# Editing a nanobody against a nucleotidyl transferase domain

A methionine sits among leucines and a valine on a helical surface that also carries several glutamates. This mix of greasy and charged side chains is our nanobody's site on its target, a polymerase nucleotidyl transferase domain-containing protein. Every structure and binding effect here is a computer prediction, not a measurement.

Target: MKVDLTSLMAELKEGLQTLYGDRLKGLYLFGSYARHEADEESDVDVLVVLDRVDNYSQEIDRTGQMVSVLSLEHGVTISRVFATEQRWLEDQTMFFLNVREEAVPV

Starting nanobody: EVQLVESGGGVVQPGGSLRLSCAASGFAVSKVLLYWYRQAAGIERELIASIGTGGITRYVDSVKGRFTISRDNSENTMYLQMNSLRAEDTGLYYCAALVIDPRVQQANLYWGQGTLVTVSS

In silico complex, binder last:
């Protein structure tokens, strides 16, 4: 079944906005969906930019049930990456260089 | 304390109708994502319907056109209207809510205890 990306992103953004409030500094789509190269097996890759990421696994835990339910509802796998605003803007690793080239704001 | 309590299950003949209710406490149904799941014997729970905070509904193909999810904010209750029931609709029906608590920065899925629907001639 074809994913309704607009609806999925709106629901995810609303949930993350409620969860994080002012801590949420950005939400971006990247990867094959952002490049318009996605197929039926592709993950929906999202970058969640926060003010701080003191414990990465804690941020995974906080969002886990939300991501799981939205993935099931929309028939896709959502893959999430957390980063601080500083890393998003300044990190020079290949991952962030590539994501900054293709990311689409949500 | 977050609680969800389902009611309205029962025995009905094929082609019949039932209306399930999910009474919520500890949060406002208008502020969360709400779901109905069902579980037939020997199978994992399956999501069958959802309603978002803006009122947008989604359904799996096996129930689309026959089931309607809704909510009543004044009663703090979600509903599932089930029409044209079939034997394969038999199972335990659970309501669920994705409740977000920004004070502790947690998003958790809460479940009711289930209400049994049996469709048999």
């Amino acid at each position: 079944m074809k994913v309704d990306l607009t609806s999925l992103m709106a629901e995810l953004k609303e949930g993350l906005q409620t969860l994080y409030g002012d801590r949420l500094k950005g939400l971006y789509l990247f990867g094959s969906y952002a490049r318009h190269e996605a197929d039926e097996e592709s993950d929906v890759d999202v970058l969640v930019v926060l003010d701080r990421v003191d414990n990465y696994s804690q941020e995974i835990d906080r969002t886990g049930q939300m991501v799981s339910v939205l993935s099931l509802e929309h028939g896709v796998t959502i893959s999430r990456v957390f980063a601080t605003e500083q890393r998003w803007l300044e990190d020079q690793t290949m991952f962030f260089l590539n994501v900054r080239e293709e990311a689409v704001p949500v | 304390e977050v609680q969800l309590v389902e009611s309205g299950g029962g025995v009905v003949q094929p082609g019949g109708s039932l209306r399930l209710s999910c009474a919520a406490s500890g949060f406002a149904v208008s502020k969360v994502l709400l779901y109905w799941y069902r579980q037939a014997a020997g199978i994992e729970r399956e999501l069958i319907a959802s309603i978002g905070t803006g009122g947008i509904t989604r359904y799996v193909d096996s129930v689309k056109g026959r089931f309607t999810i809704s909510r009543d904010n004044s009663e703090n209750t979600m509903y599932l209207q089930m029409n044209s029931l079939r034997a394969e609709d038999t199972g335990l029906y659970y309501c669920a809510a994705l409740v977000i608590d920004p004070r502790v920065q947690q998003a958790n899925l809460y479940w009711g205890q289930g209400t049994l629907v049996t469709v048999s001639s």

Numbering runs sequentially along each chain, not by an antibody scheme. Initially, the nanobody's third binding loop, CDR3, covers target Met66 and its neighbours. CDR1 meets target Val69, while CDR2 reaches target Glu14 and Glu73. Every edit is made to the nanobody's parent sequence, meaning the best design so far.

## Tyrosine in place of Ile100

How does an aromatic ring fare in CDR3?

Result: The mutant is predicted to bind much more weakly. Ile100 rests against target Gly15, Thr18, Leu19 and Met66, whereas the tyrosine version has no reliable placement. The ring may be too bulky for that patch.

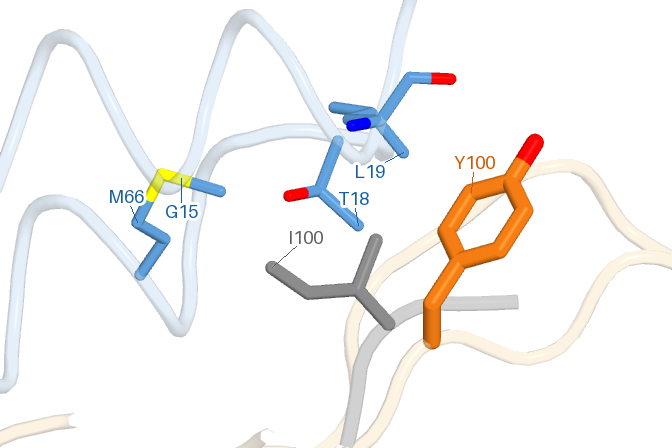
Tyrosine (orange) in place of Ile100 (gray), overlaid on the parent pose, with target Gly15, Thr18, Leu19 and Met66 (blue). Here and below, any dashes link polar atoms that lie close in one sampled model; a bond that most other predictions lack is treated as absent in the text.

## Isoleucine in place of Val29, glutamate in place of Ile56

What comes of editing two residues without steady target contacts?

Result: The modelled interaction gets stronger, and this mutant becomes the parent sequence. Ile29 in CDR1 still has no steady partner, and Glu56 in CDR2 lies near target Glu11, normally an unfavourable pairing. Elsewhere, nanobody Tyr35 gains a hydrogen bond to target Glu73. That may help, but neither edit's own contacts explain the gain.

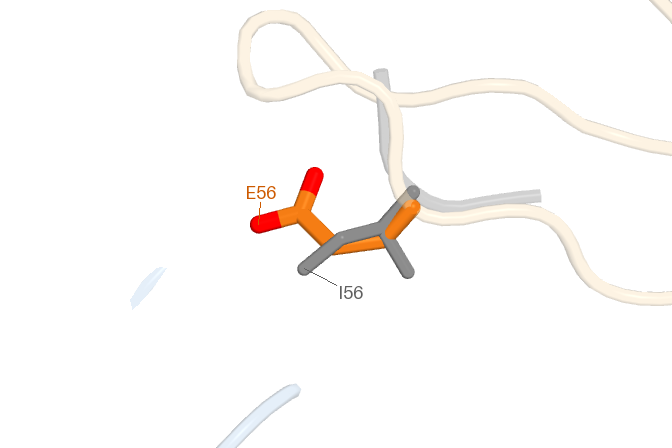
Glutamate in place of Ile56, with no target residue near enough to draw.

## Isoleucine in place of Leu98, serine in place of Leu109

What happens when two CDR3 leucines change together?

Result: Predicted binding is far weaker. Leu98 lies against target Met66 and Val69, while Leu109 touches that valine and makes a backbone hydrogen bond to target Gln65. The mutant cannot be placed confidently. Altered branching or lost hydrophobic surface could be responsible.

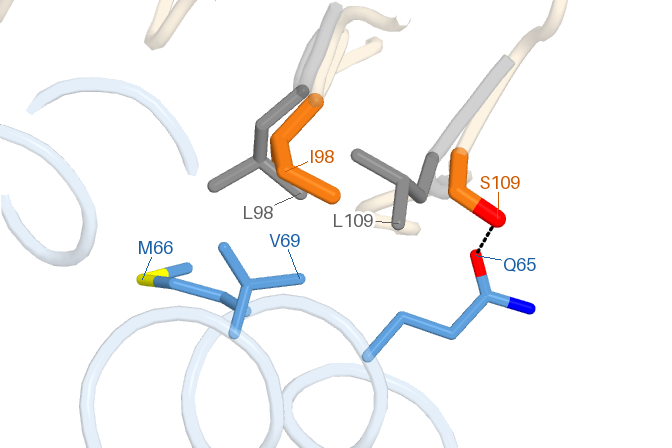
Isoleucine and serine in place of Leu98 and Leu109, with target Gln65, Met66 and Val69.

## Histidine in place of Leu98

Does a polar ring suit this position?

Result: The modelled interaction gets much weaker. Leucine's fit against target Met66 and Val69 gives way to an uncertain pose, suggesting that flat, polar histidine matches these greasy neighbours poorly.

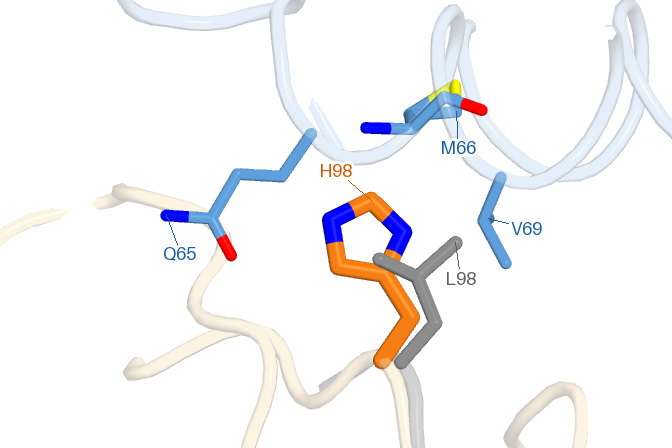
Histidine in place of Leu98, overlaid on the parent pose, with target Gln65, Met66 and Val69.

## Asparagine in place of Thr53, arginine in place of Gln106

What do polar swaps in CDR2 and CDR3 do?

Result: Predicted binding is about the same, so the parent sequence stays. Like threonine, Asn53 touches and hydrogen-bonds to target Glu14. Arg106 keeps glutamine's hydrogen bond to the backbone of target Asp61. The new side chains seem to do the old jobs.

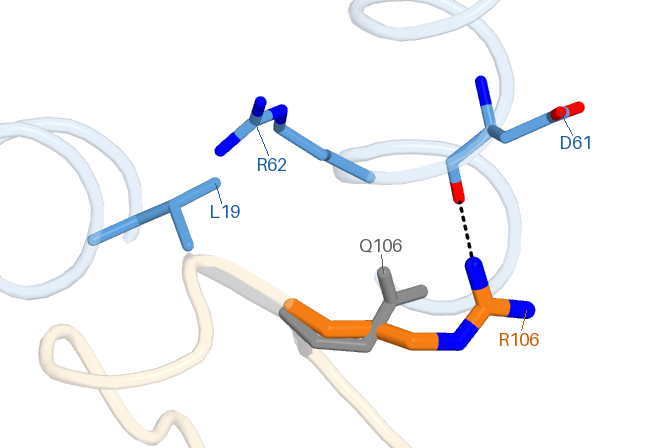
Arginine in place of Gln106, with target Leu19, Asp61 and Arg62.

## Lysine in place of Tyr35

How does a positive charge compare with this CDR1 ring?

Result: This mutant is predicted to bind far more weakly. Tyr35 leans on target Val69 and Glu73 and hydrogen-bonds to the latter. Lysine could in principle pair with that glutamate, but no dependable pose emerges, so the ring's packing probably matters.

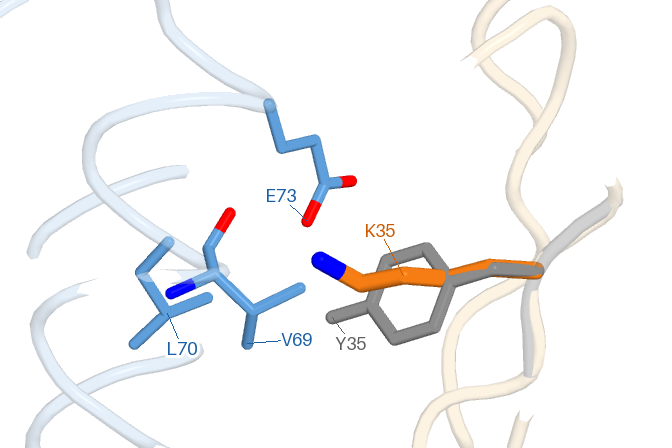
Lysine in place of Tyr35, overlaid on the parent pose, with target Val69, Leu70 and Glu73.

## Aspartate in place of Tyr35, arginine in place of Leu98

What if these positions take opposite charges?

Result: The modelled interaction weakens sharply. Both original residues touch target Val69, and the mutant's position is uncertain. Aspartate may repel target Glu73, and arginine may be costly to bury, but their effects cannot be separated.

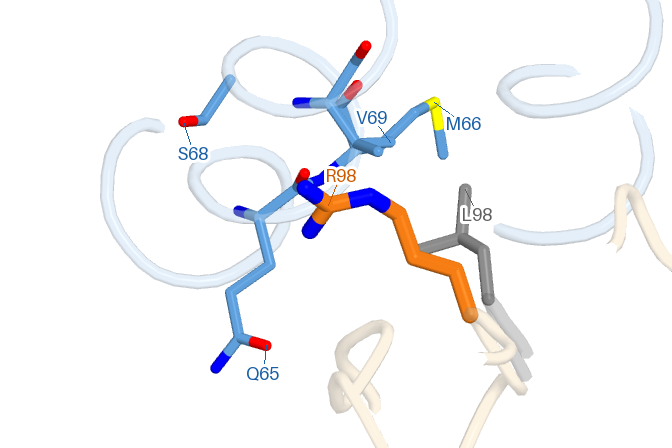
Arginine in place of Leu98, overlaid on the parent pose, with target Gln65, Met66, Ser68 and Val69.

## Glutamate in place of Gln105

Does an acid suit this part of CDR3?

Result: The mutant is predicted to bind more weakly. Gln105 hydrogen-bonds to target Arg23 and Arg62. Glutamate forms salt bridges with both and still rests on the latter, so the contacts alone do not explain the loss. Stripping water from the charge may cost more than the bridges repay.

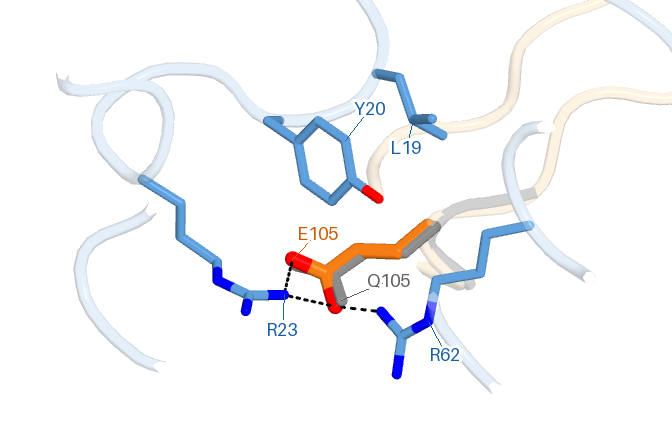
Glutamate in place of Gln105, with target Leu19, Tyr20, Arg23 and Arg62.

## Asparagine in place of Thr53, glutamate in place of Gln105

How do these two edits behave together?

Result: Much weaker binding is predicted. The original residues hydrogen-bond to target Glu14, Arg23 and Arg62, while the mutant has no trustworthy pose. The loss exceeds that with glutamate alone, for reasons the contacts do not reveal.

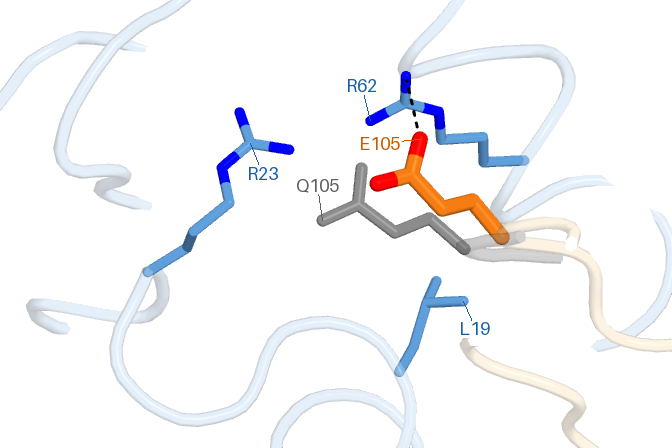
Glutamate in place of Gln105 in the double mutant, with target Leu19, Arg23 and Arg62.

## Serine in place of Gln105

What about a shorter neutral side chain?

Result: The modelled interaction gets weaker. Serine touches target Arg62 and hydrogen-bonds to it, including through the backbone, but loses glutamine's bond to target Arg23. It is probably too short to span both.

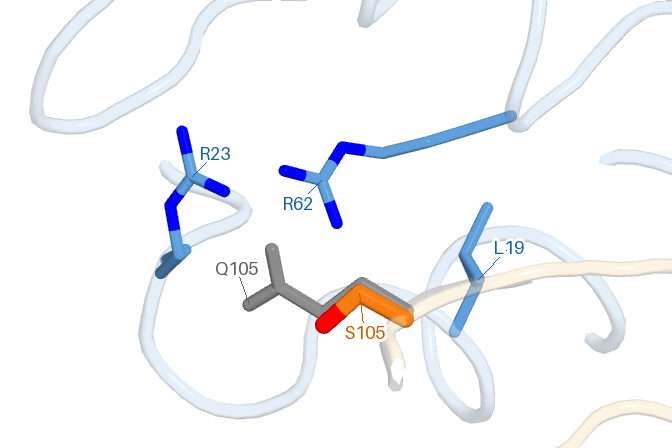
Serine in place of Gln105, with target Leu19, Arg23 and Arg62.

## Tryptophan in place of Gln105

And a large aromatic one?

Result: Predicted binding weakens greatly. Tryptophan lies against target Leu19, Arg23 and Arg62, but a backbone bond to that last arginine replaces glutamine's hydrogen bonds. Nanobody Tyr35 and Gln106 also lose their bonds to target Glu73 and Asp61, suggesting that the bulk shifts the wider interface.

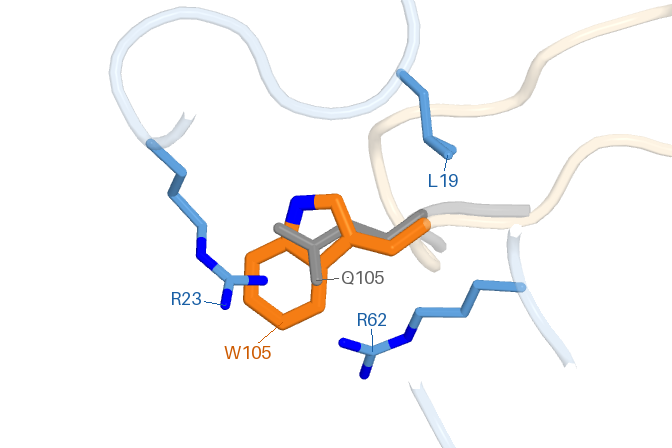
Tryptophan in place of Gln105, with target Leu19, Arg23 and Arg62.

## Lysine in place of Gly54

What does a positive charge do in CDR2?

Result: The mutant is predicted to bind more tightly and becomes the parent sequence. Glycine has no steady contact, and lysine only grazes target Glu14, while nanobody Arg58 loses a salt bridge to target Glu73. These contacts explain little, though longer-range attraction to the acidic surface may contribute.

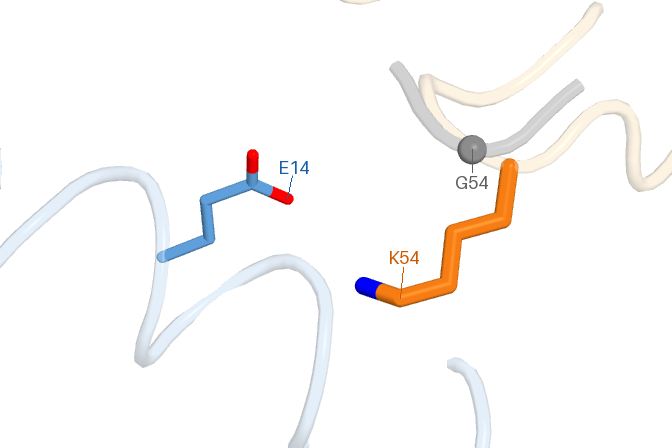
Lysine in place of Gly54, with target Glu14.

## Valine in place of Tyr35, lysine in place of Leu98

How does a small hydrophobic residue fare alongside a new charge?

Result: The modelled interaction gets far weaker. The original pair covers target Met66, Val69 and Glu73, and the mutant finds no convincing pose. Losing tyrosine's ring and hydroxyl, burying lysine, or both could be the cause.

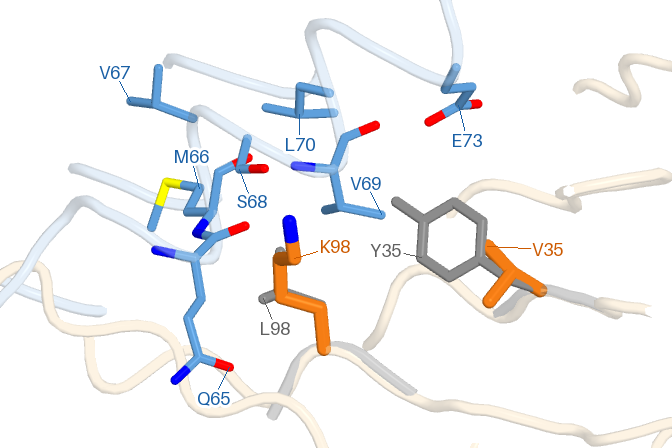
Valine and lysine in place of Tyr35 and Leu98, overlaid on the parent pose, with target residues including Met66, Val69 and Glu73.

## Lysine in place of Leu98

What does that lysine do alone?

Result: It too is predicted to bind much more weakly. Even with nanobody Tyr35 intact, the pose is unreliable. Leucine's partners, target Met66 and Val69, presumably offer a charge little compensation for leaving water.

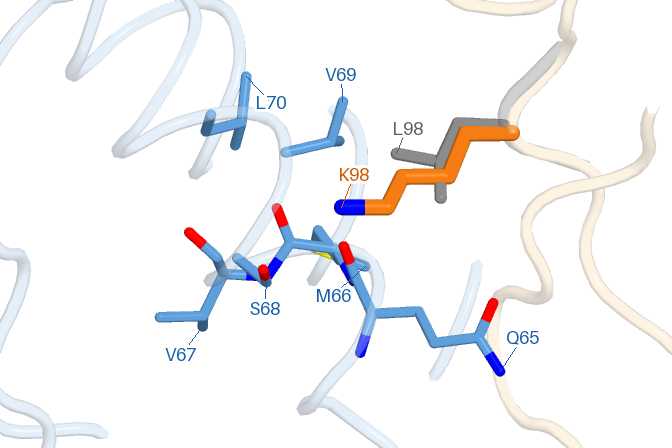
Lysine in place of Leu98, overlaid on the parent pose, with target Gln65 through Leu70.

## Threonine in place of Leu98

Does a small, uncharged residue fit here?

Result: Far weaker binding is predicted. Shorter and more polar than leucine, threonine probably cannot reproduce the packing against target Met66 and Val69, and the model settles on no clear pose.

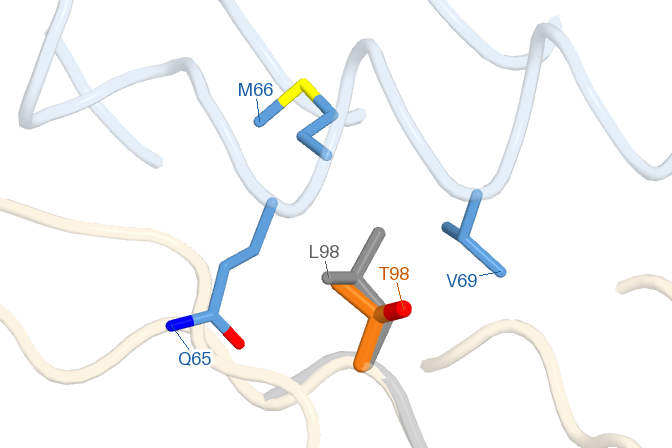
Threonine in place of Leu98, overlaid on the parent pose, with target Gln65, Met66 and Val69.

## Arginine in place of Leu33

What happens when this CDR1 leucine gives way to a charge?

Result: The modelled interaction gets stronger, giving a new parent sequence. Arginine keeps leucine's packing against target Glu11 and Leu70 and adds salt bridges to target Glu11 and Glu73. Its hydrocarbon stem likely stands in for leucine while its tip reaches the acids. Nanobody Arg58 also gains bridges to both glutamates, giving up one to target Asp4 and its packing against target Glu73 and His74.

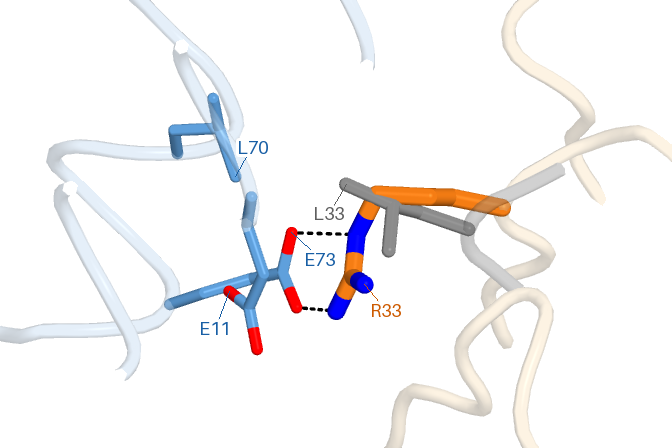
Arginine in place of Leu33, with target Glu11, Leu70 and Glu73.

## Asparagine in place of both Thr53 and Arg58

How does CDR2 fare with two amides?

Result: This mutant is predicted to bind much more weakly. Asn58 trades arginine's salt bridges to target Glu11 and Glu73 for hydrogen bonds and drops its bond to target His74. Asn53 still touches target Glu14 but no longer hydrogen-bonds to it.

Elsewhere, nanobody Tyr35 loses contact with target Glu73. Target Glu14 gains a bridge to nanobody Arg33 but also sits near the nanobody's like-charged Glu56. The polar network seems poorer overall, though neither edit can be singled out.

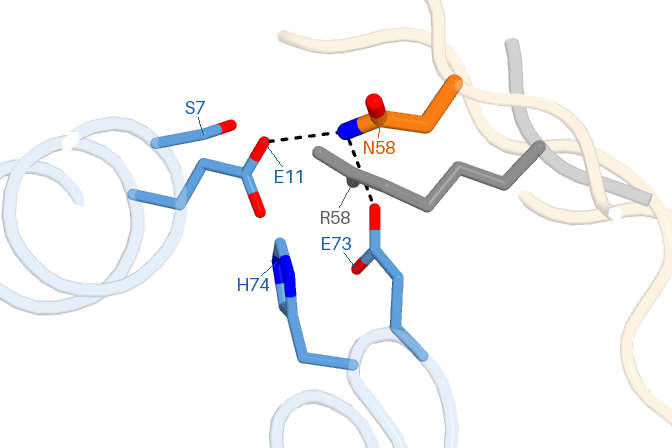
Asparagine in place of Arg58, with target Ser7, Glu11, Glu73 and His74.

## Aspartate in place of Gln105

What does a short acid do here?

Result: The modelled interaction gets weaker. In this parent sequence, Gln105 only brushes target Leu19 and Arg62. Aspartate forms a salt bridge with that arginine, and nanobody Tyr37 gains contact with target Leu72. Neither change explains the loss, although dehydrating an acid may again be costly.

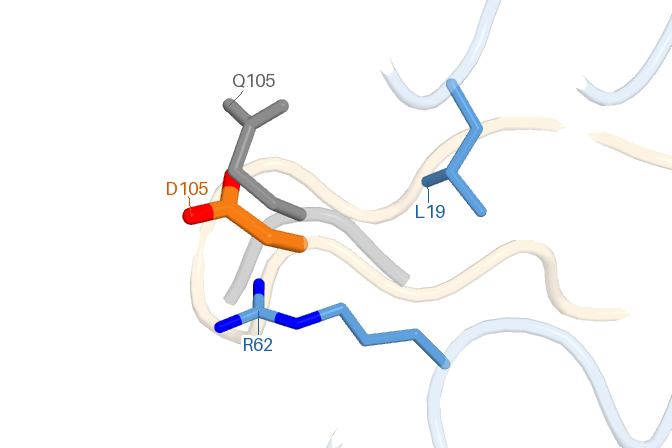
Aspartate in place of Gln105, with target Leu19 and Arg62.

## The edits carried forward

The best design has isoleucine in place of Val29, arginine in place of Leu33, lysine in place of Gly54 and glutamate in place of Ile56. It is predicted to bind far more tightly than the starting nanobody, with moderate confidence in the modelled interface.

Final nanobody: EVQLVESGGGVVQPGGSLRLSCAASGFAISKVRLYWYRQAAGIERELIASIGTKGETRYVDSVKGRFTISRDNSENTMYLQMNSLRAEDTGLYYCAALVIDPRVQQANLYWGQGTLVTVSS

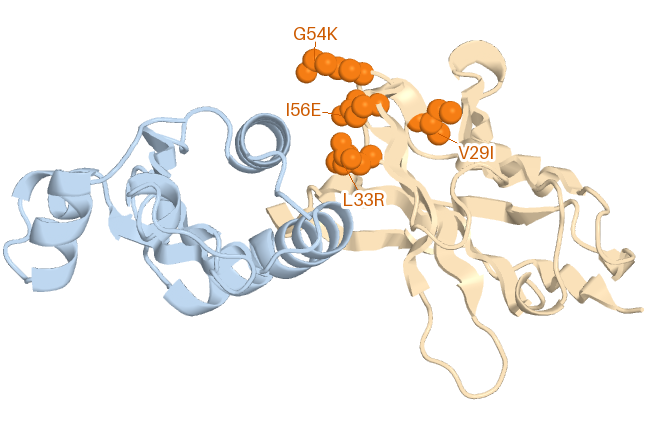
The final complex, with the target pale blue, the nanobody pale orange and side chains that differ from the start as orange spheres.

## What this target wants

The predictions favour a snug hydrophobic centre. On the nanobody, that means Leu98 against target Met66, Ile100 against target Leu19, and Tyr35 covering target Val69 while hydrogen-bonding to target Glu73. They argue against polar or charged residues at nanobody position 98, tyrosine at 100 and removing the ring at 35.

Near the target's glutamates, they favour positive charge: nanobody Arg33 and Arg58 bridging to target Glu11 and Glu73, and nanobody Lys54 near target Glu14, where nanobody Thr53 supplies a hydrogen bond.

Near target Arg62 and Gln65, nanobody Ala107 and Leu109 make backbone hydrogen bonds, and charge matching brings no predicted benefit at position 105. Neutral glutamine is favoured there over both acids, serine and tryptophan, so an extra salt bridge or more packing does not guarantee tighter predicted binding.